Fitting a nanobody to a helical surface of RecU

How does a protein grip a surface crowded with charged and polar side chains? Water already serves such groups well, so a binder has to repay each one it buries with a hydrogen bond or a close fit. That is our problem on a largely helical patch of RecU, the Holliday junction resolvase from Bacillus cereus. All the structures and outcomes here are model predictions, and experiments might tell a different story.

Here is the target: MTIRYPNGKRYNQASQPHKTPIKKHTYSNRGMSLEEELNETNEYYLTHNIACVHKKPTPLQIVKVDYPARSAAVVKEAYFKQPSTTDYNGVYKGKYIDFEAKETKNKTSFPLQNFHLHQIEHMKQVIAHNGIAFVIIKFTLFDELYLLDAKHIIAFWNRQNTGGRKSITKEEIVEHGSLLSCGYHPRIDYIRVLDTVYFS

And here is the starting nanobody: QVQLVESGGGMVQPGGSLRLSCAASGFTFGDYDMSWVRRAPGKGPEWVSYIDSSSDVKLYADSVKGRFTISRDNAKNTLYLQMNSLKPEDTALYYCARFDKITGIPAYWGQGTQVTVSS

Modelled complex:
């Protein structure tokens, strides 16, 4: 299967097609993208029977299909229907969890334009059905990650729609969110925060 | 059918207090997020405060943080804004607004209640 960007350029594989962070570290896996860190985190949780969480499939628009046999359709070309997503979902302690992972290079705020309306609508639906929805926000310049319940994202989104700020300040994220611990096992320990915020 | 009626405005001196109310009817009030928005003379709308349906999340504009408190009583279908330490720049027509559940756009507004802060 060959996947191409709208400009015809070939998609090399699942390794973060839009992430090209500048890294100069001389040792371990510090050059990993946020998506790669979360994938390793979720594999750690699965392998250790802690939680079953996975990245959602990348949506594709199929452009060309060949039929070399009646039951063997081969996708020859596809485009991303939406930008590559870091959307994750799964089950922890019997609860559905669903989250976004976002990054910013801004030192003082997170722009709300990094969300689309359909993501906000999805978070509302998850909450309405008693699921757990949240966002992990990385301030790349500080290497800090915060978990923020979707109810706060919805509130900030609604605020902008009434003429308020079009961003969430870092102070607001610190006030309403939870700082995540990072390491190797797991790389991003968001389950510890889930236990405190949702299961205490 | 949806109605939002603001009340409790008036004239006060700087440093005074007022409590605004917004009576809601024609919908299930407890299902909706709400805001206060104000319009000063010669200016466009300015967001003041937000409260979600369960009162778990409350947000304030920087200009009113620490002085204003939003609250709601879902049993009485009423939204409140307690305004303390009022300043002349708080003079405005104050509206309550209801958000659309799906889009998060403020779809319904009241007629407003006037707050005037002057010596």
């Amino acid at each position: 299967m060959t996947i191409r960007y709208p400009n015809g350029k070939r998609y090399n594989q699942a390794s973060q097609p839009h992430k090209t962070p500048i890294k100069k570290h001389t040792y371990s896996n510090r050059g990993m993208s946020l998506e790669e860190e979360l994938n390793e985190t979720n594999e750690y949780y699965l392998t250790h029977n802690i939680a079953c969480v996975h990245k959602k499939p990348t949506p594709l628009q199929i452009v060309k299909v060949d039929y070399p046999a009646r039951s063997a359709a081969v996708v020859k070309e596809a485009y991303f229907k939406q930008p590559s997503t870091t959307d994750y979902n799964g089950v922890y302690k019997g609860k559905y969890i669903d989250f976004e992972a976002k990054e910013t290079k801004n030192k003082t705020s997170f722009p709300l334009q990094n969300f689309h309306l359909h993501q906000i609508e999805h978070m509302k639906q998850v909450i309405a059905h008693n699921g757990i929805a949240f966002v992990i926000i990385k301030f790349t310049l500080f290497d800090e990650l915060y978990l923020l319940d979707a109810k706060h994202i919805i509130a900030f989104w609604n605020r902008q729609n009434t003429g308020g700020r079009k961003s969430i300040t870092k102070e607001e994220i610190v006030e309403h969110g939870s700082l995540l611990s990072c390491g190797y096992h797991p790389r991003i320990d968001y389950i510890r925060v889930l236990d405190t915020v949702y299961f205490s | 059918q949806v109605q939002l009626v603001e009340s409790g405005g008036g004239m006060v001196q700087p440093g005074g207090s007022l409590r605004l109310s917004c009576a809601a009817s024609g919908f299930t009030f407890g299902d909706y997020d709400m805001s206060w928005v104000r319009r000063a003379p010669g200016k466009g709308p300015e967001w003041v405060s937000y409260i979600d349906s369960s009162s778990d999340v409350k947000l304030y504009a920087d200009s009113v943080k620490g002085r204003f408190t939003i609250s709601r009583d879902n049993a009485k279908n009423t939204l409140y804004l307690q305004m303390n330490s009022l300043k002349p720049e708080d003079t405005a027509l104050y509206y309550c607004a209801r958000f659309d559940k799906i889009t998060g756009i403020p779809a319904y507004w009241g007629q407003g209640t006037q707050v005037t802060v002057s010596s």

Numbering runs sequentially along each chain, with no antibody scheme. A script chooses the substitutions, and each design is built on, and compared with, the best design so far.

We begin with K101Y in the nanobody's CDR3 loop, where the lysine has a backbone hydrogen bond with RecU's K124. Checked in silico, this looks like a wash, and we keep the starting design. Tyrosine retains the bond, although its neighbor I102 loses one to the same target residue. Plausibly, a contact through the backbone can tolerate this exchange of side chains.

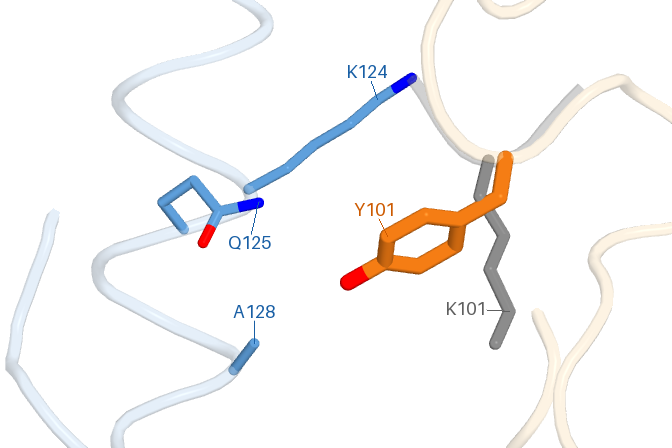
K101Y near RecU's K124, Q125 and A128, with the old side chain gray, the new one orange and target residues blue. Dashes in these pictures mark polar contacts in a single prediction; only those that persist from model to model count as bonds in the text.

Next come F99D and I105R together, both in CDR3. F99 rests against the target's N158 and T162, while I105 only grazes its N161. This variant is one to drop, with far worse predicted binding. No reliable pose emerges. Burying a carboxylate in place of a ring could be costly, but we cannot separate the two substitutions.

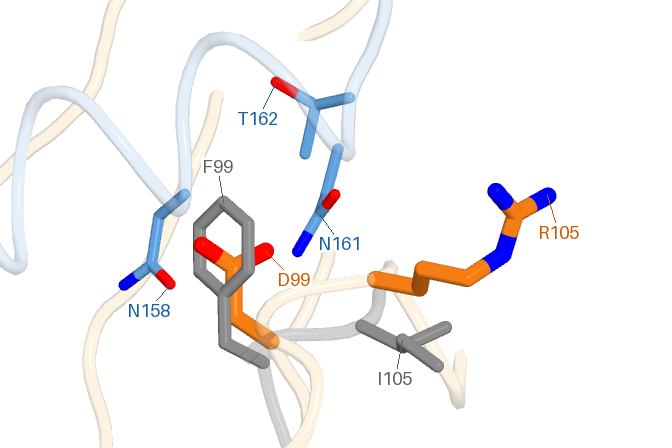
F99D and I105R, with RecU's N158, N161 and T162.

Now take T103D, at a CDR3 threonine that brushes RecU's L117, K124, W157 and N161. The direction of predicted binding is slightly upward, and we carry it forward. Aspartate makes only glancing contacts itself, but the binder's I105 now settles against the target's N161, so the small benefit may come from an adjustment of the loop.

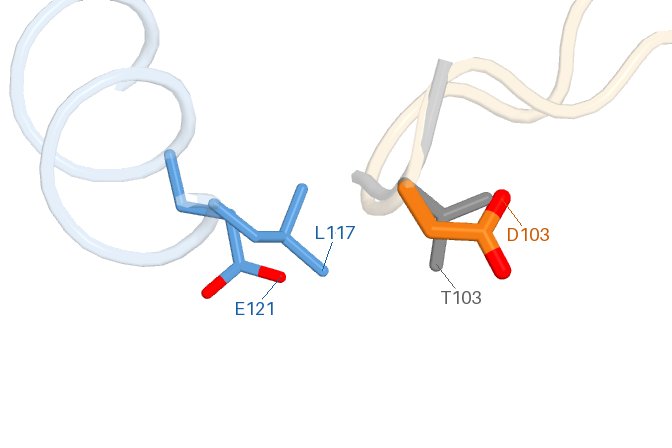
T103D, with RecU's L117 and E121.

We try F99L, replacing the ring that lies on the target's N158 and T162. Binding holds about steady, per the model, and phenylalanine stays. Leucine reaches both residues, while elsewhere some packing is gained and some polar bonds are lost. In this arrangement, a smaller hydrophobic group seems adequate.

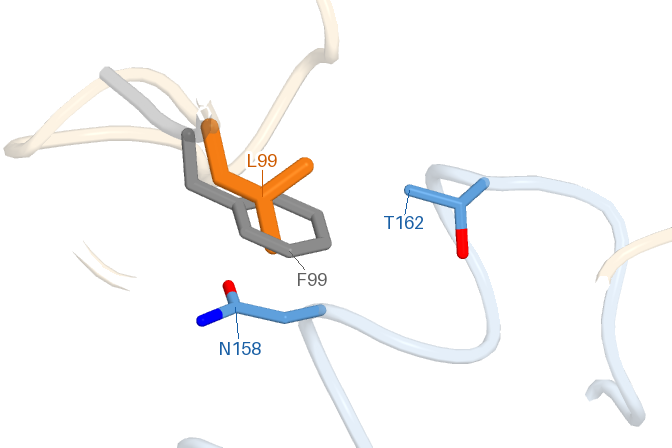
F99L, with RecU's N158 and T162.

G104L adds a side chain to a CDR3 glycine whose backbone hydrogen-bonds to RecU's N161. As a variant of the best design so far, it is predicted to be a weaker binder, and we leave it. Leucine keeps the bond and meets the target's I120, K124 and W157. However, the binder's K101 loses its bond to K124, and I105 comes away from N161. Making room for leucine may cost the loop more than the packing repays.

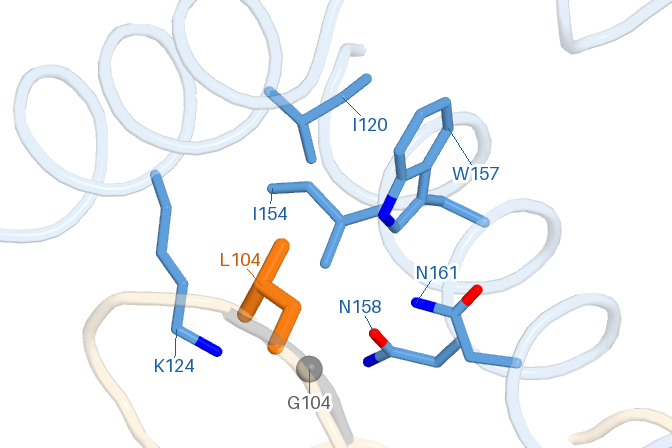
G104L among RecU's I120, K124, W157 and N161.

Over in CDR2, we pair D56Q with V57S. D56 forms a salt bridge with the target's K151, and V57 lies against K151, H152 and A155. In silico this looks like a major downgrade, with no dependable pose, so neither is kept. Removing a charge pair and a hydrophobic contact together may loosen this edge, though we cannot say which matters more.

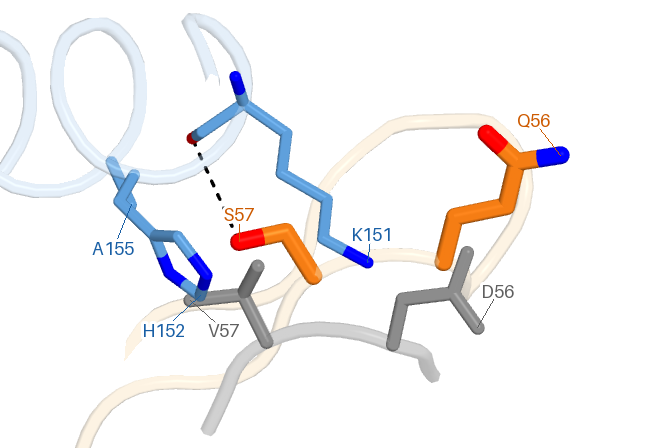
D56Q and V57S, with RecU's K151, H152 and A155.

Back in CDR3, G104S and I105R change two residues that meet RecU's N161, the glycine by its backbone and the isoleucine by packing. This variant is a keeper, predicted to bind far better. Serine sits against the target's L117 and makes a backbone hydrogen bond with E121, while arginine finds no lasting partner. The nanobody's framework also engages: V37 meets RecU's T162, and W47 gains a backbone-to-backbone bond with T162 and contact with G163. A few earlier contacts go, including the bond from the binder's D33 to N158. The gain may reflect this broader reseating, and the credit belongs to the pair.

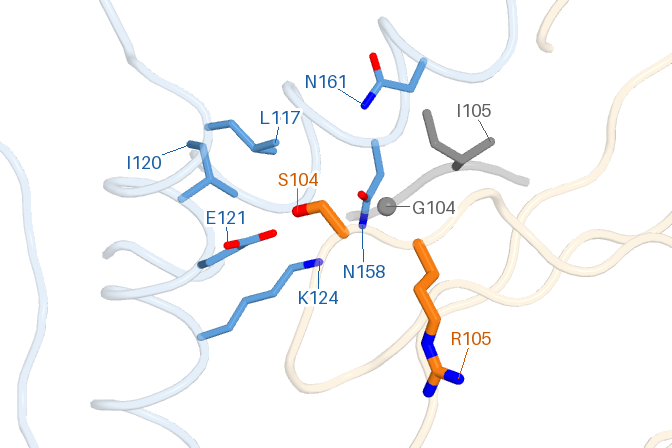
G104S and I105R, with RecU's L117, E121, K124 and N161.

On this background we revisit F99L, with the ring still against the target's N158 and T162. The computed direction is sharply downward, so we retain phenylalanine. Leucine holds N158 but loses T162, as do the binder's V37 and W47. The ring apparently supports the new framework contacts, so a substitution tolerated in one arrangement can be expensive in another.

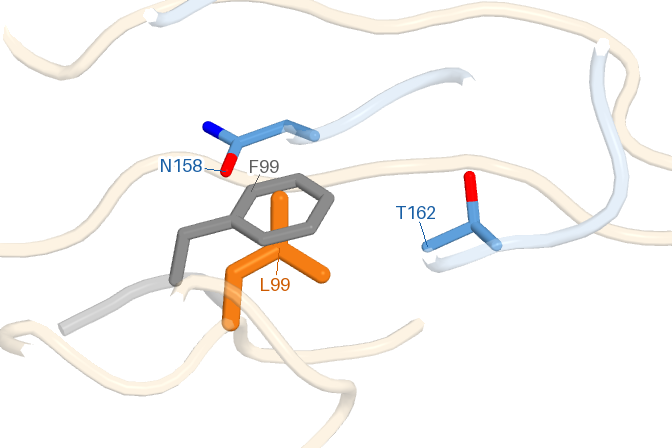
F99L beside RecU's N158 and T162.

We try K101E, reversing the charge of a residue that now just skims RecU's K124. Binding drops steeply, per the model, and lysine stays. You might expect a salt bridge, but glutamate also only skims K124. The binder's S104 and R105 pick up the target's N161, while V37 and W47 lose their hold around T162. The loop may be shifting at the framework's expense.

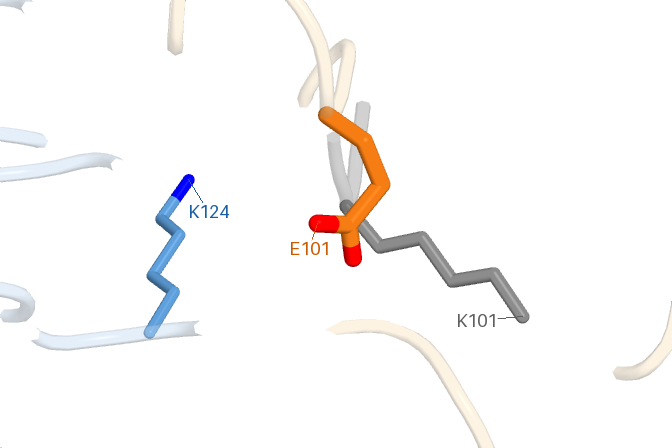
K101E near RecU's K124, with the old binder laid onto the new pose.

In CDR1, D33W replaces an aspartate in faint contact with the target's I154 and N158. The result is predicted to be about as effective as the best design so far, and is not adopted. Tryptophan leans on RecU's K124 and I154, but the binder's Y50 loses its hydrogen bond to N158, and V57 leaves K151. The gains and losses seem to cancel.

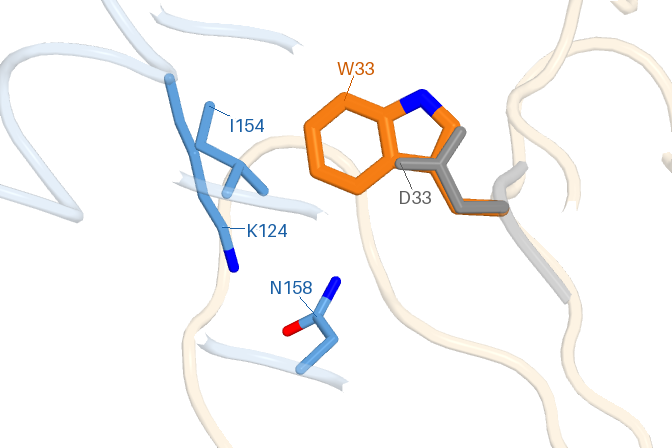
D33W, with RecU's K124, I154 and N158.

F99A trims the side chain covering RecU's N158 and T162 to a methyl group. Computationally this looks like a downgrade, and we set it aside. Alanine hardly reaches T162, the pose shifts, and the binder's V37 and W47 lose their contacts with that threonine. This again suggests that bulk at position 99 helps seat the nanobody.

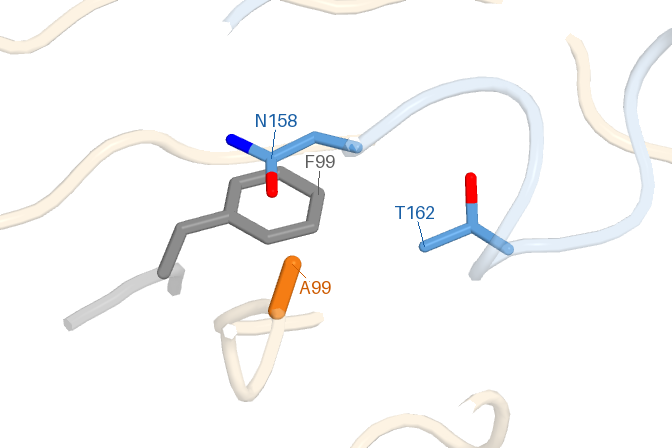
F99A, with RecU's N158 and T162.

D33H returns us to the aspartate at the fringe of the target's I154 and N158. This variant we keep, as it is predicted to bind better. Histidine touches the same residues just as lightly, and the binder loses both the D56 salt bridge and a backbone bond from D100 to RecU's K124. The contacts do not explain this improvement.

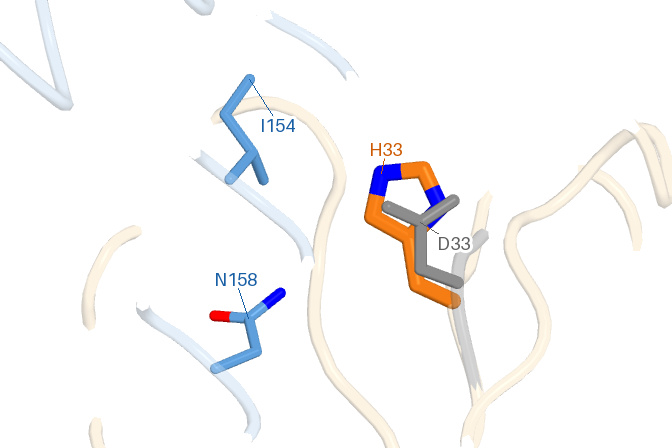
D33H, with RecU's I154 and N158.

A97W puts a large ring at the base of CDR3, where alanine has no consistent contact with the target. Predicted binding heads downward, so alanine remains. Tryptophan reaches RecU's T162 and the D56 salt bridge returns, but the binder's W47 loses contact with G163. Perhaps the ring crowds an area that is already well filled.

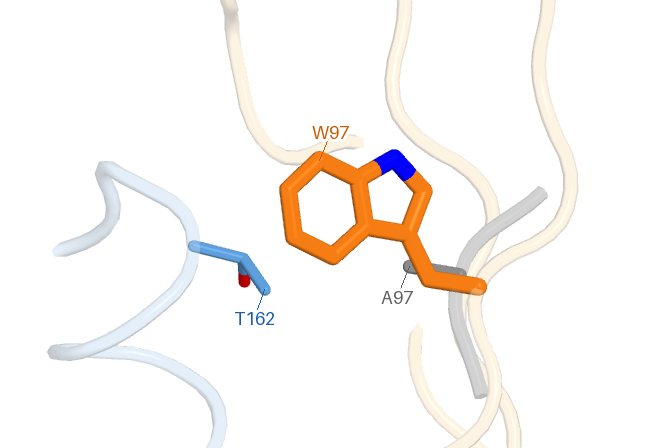
A97W, with RecU's T162.

We try Y50F in CDR2, where tyrosine lies on the target's A155 and N158 and hydrogen-bonds to N158. Modelled binding falls a long way, and tyrosine stays. Phenylalanine preserves the packing but cannot make the bond, and framework contacts with RecU's T162 and G163 disappear too. The hydroxyl probably helps hold the wider interface in register.

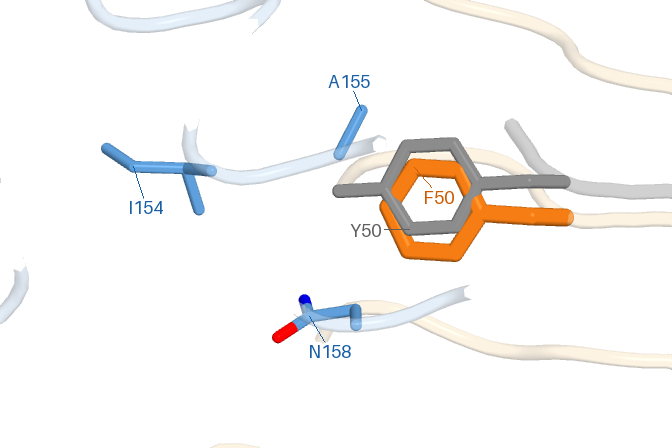
Y50F, with RecU's I154, A155 and N158.

The best design overall therefore carries D33H, T103D, G104S and I105R. It is predicted to bind far better than the starting nanobody, with a confidently modelled interface.

Its sequence is: QVQLVESGGGMVQPGGSLRLSCAASGFTFGDYHMSWVRRAPGKGPEWVSYIDSSSDVKLYADSVKGRFTISRDNAKNTLYLQMNSLKPEDTALYYCARFDKIDSRPAYWGQGTQVTVSS

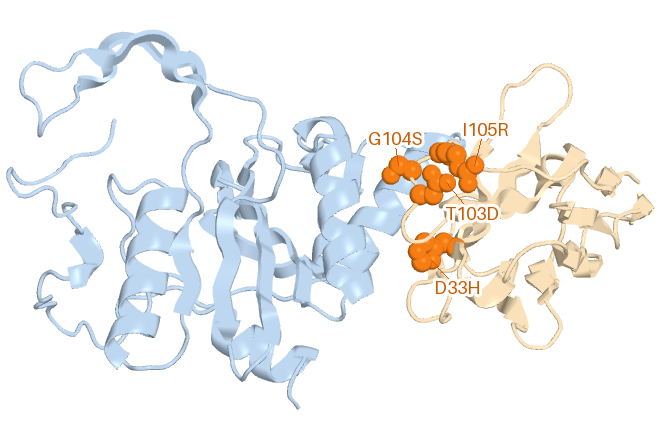
The final complex, with RecU pale blue, the nanobody pale orange and the side chains that differ from the start as orange spheres.

So what does this surface want from a binder? The predictions favor a close fit around RecU's N158 and T162. On the nanobody, that means a tyrosine at 50, hydroxyl included, and a phenylalanine at 99 spanning both target residues. Hydrophobic framework side chains complete the fit, with V37 and W109 against T162, and W47 against the target's R159, G163 and G164.

At one flank, the predictions favor the binder's nonpolar V57 and L59 along the helix from RecU's K151 to F156. At the other, I102 meets the target's Q125, and a small polar serine at 104, introduced together with arginine at 105, hydrogen-bonds to its E121. Histidine at 33 and, slightly, aspartate at 103 are preferred despite little direct contact.

They argue against shrinking the binder's residue 99 in the final arrangement, putting glutamate at 101, adding hydrophobic bulk at 97 or 104, or making 56 and 57 both neutral and polar. In these models, a new contact is worth having only if the rest of the interface can afford it.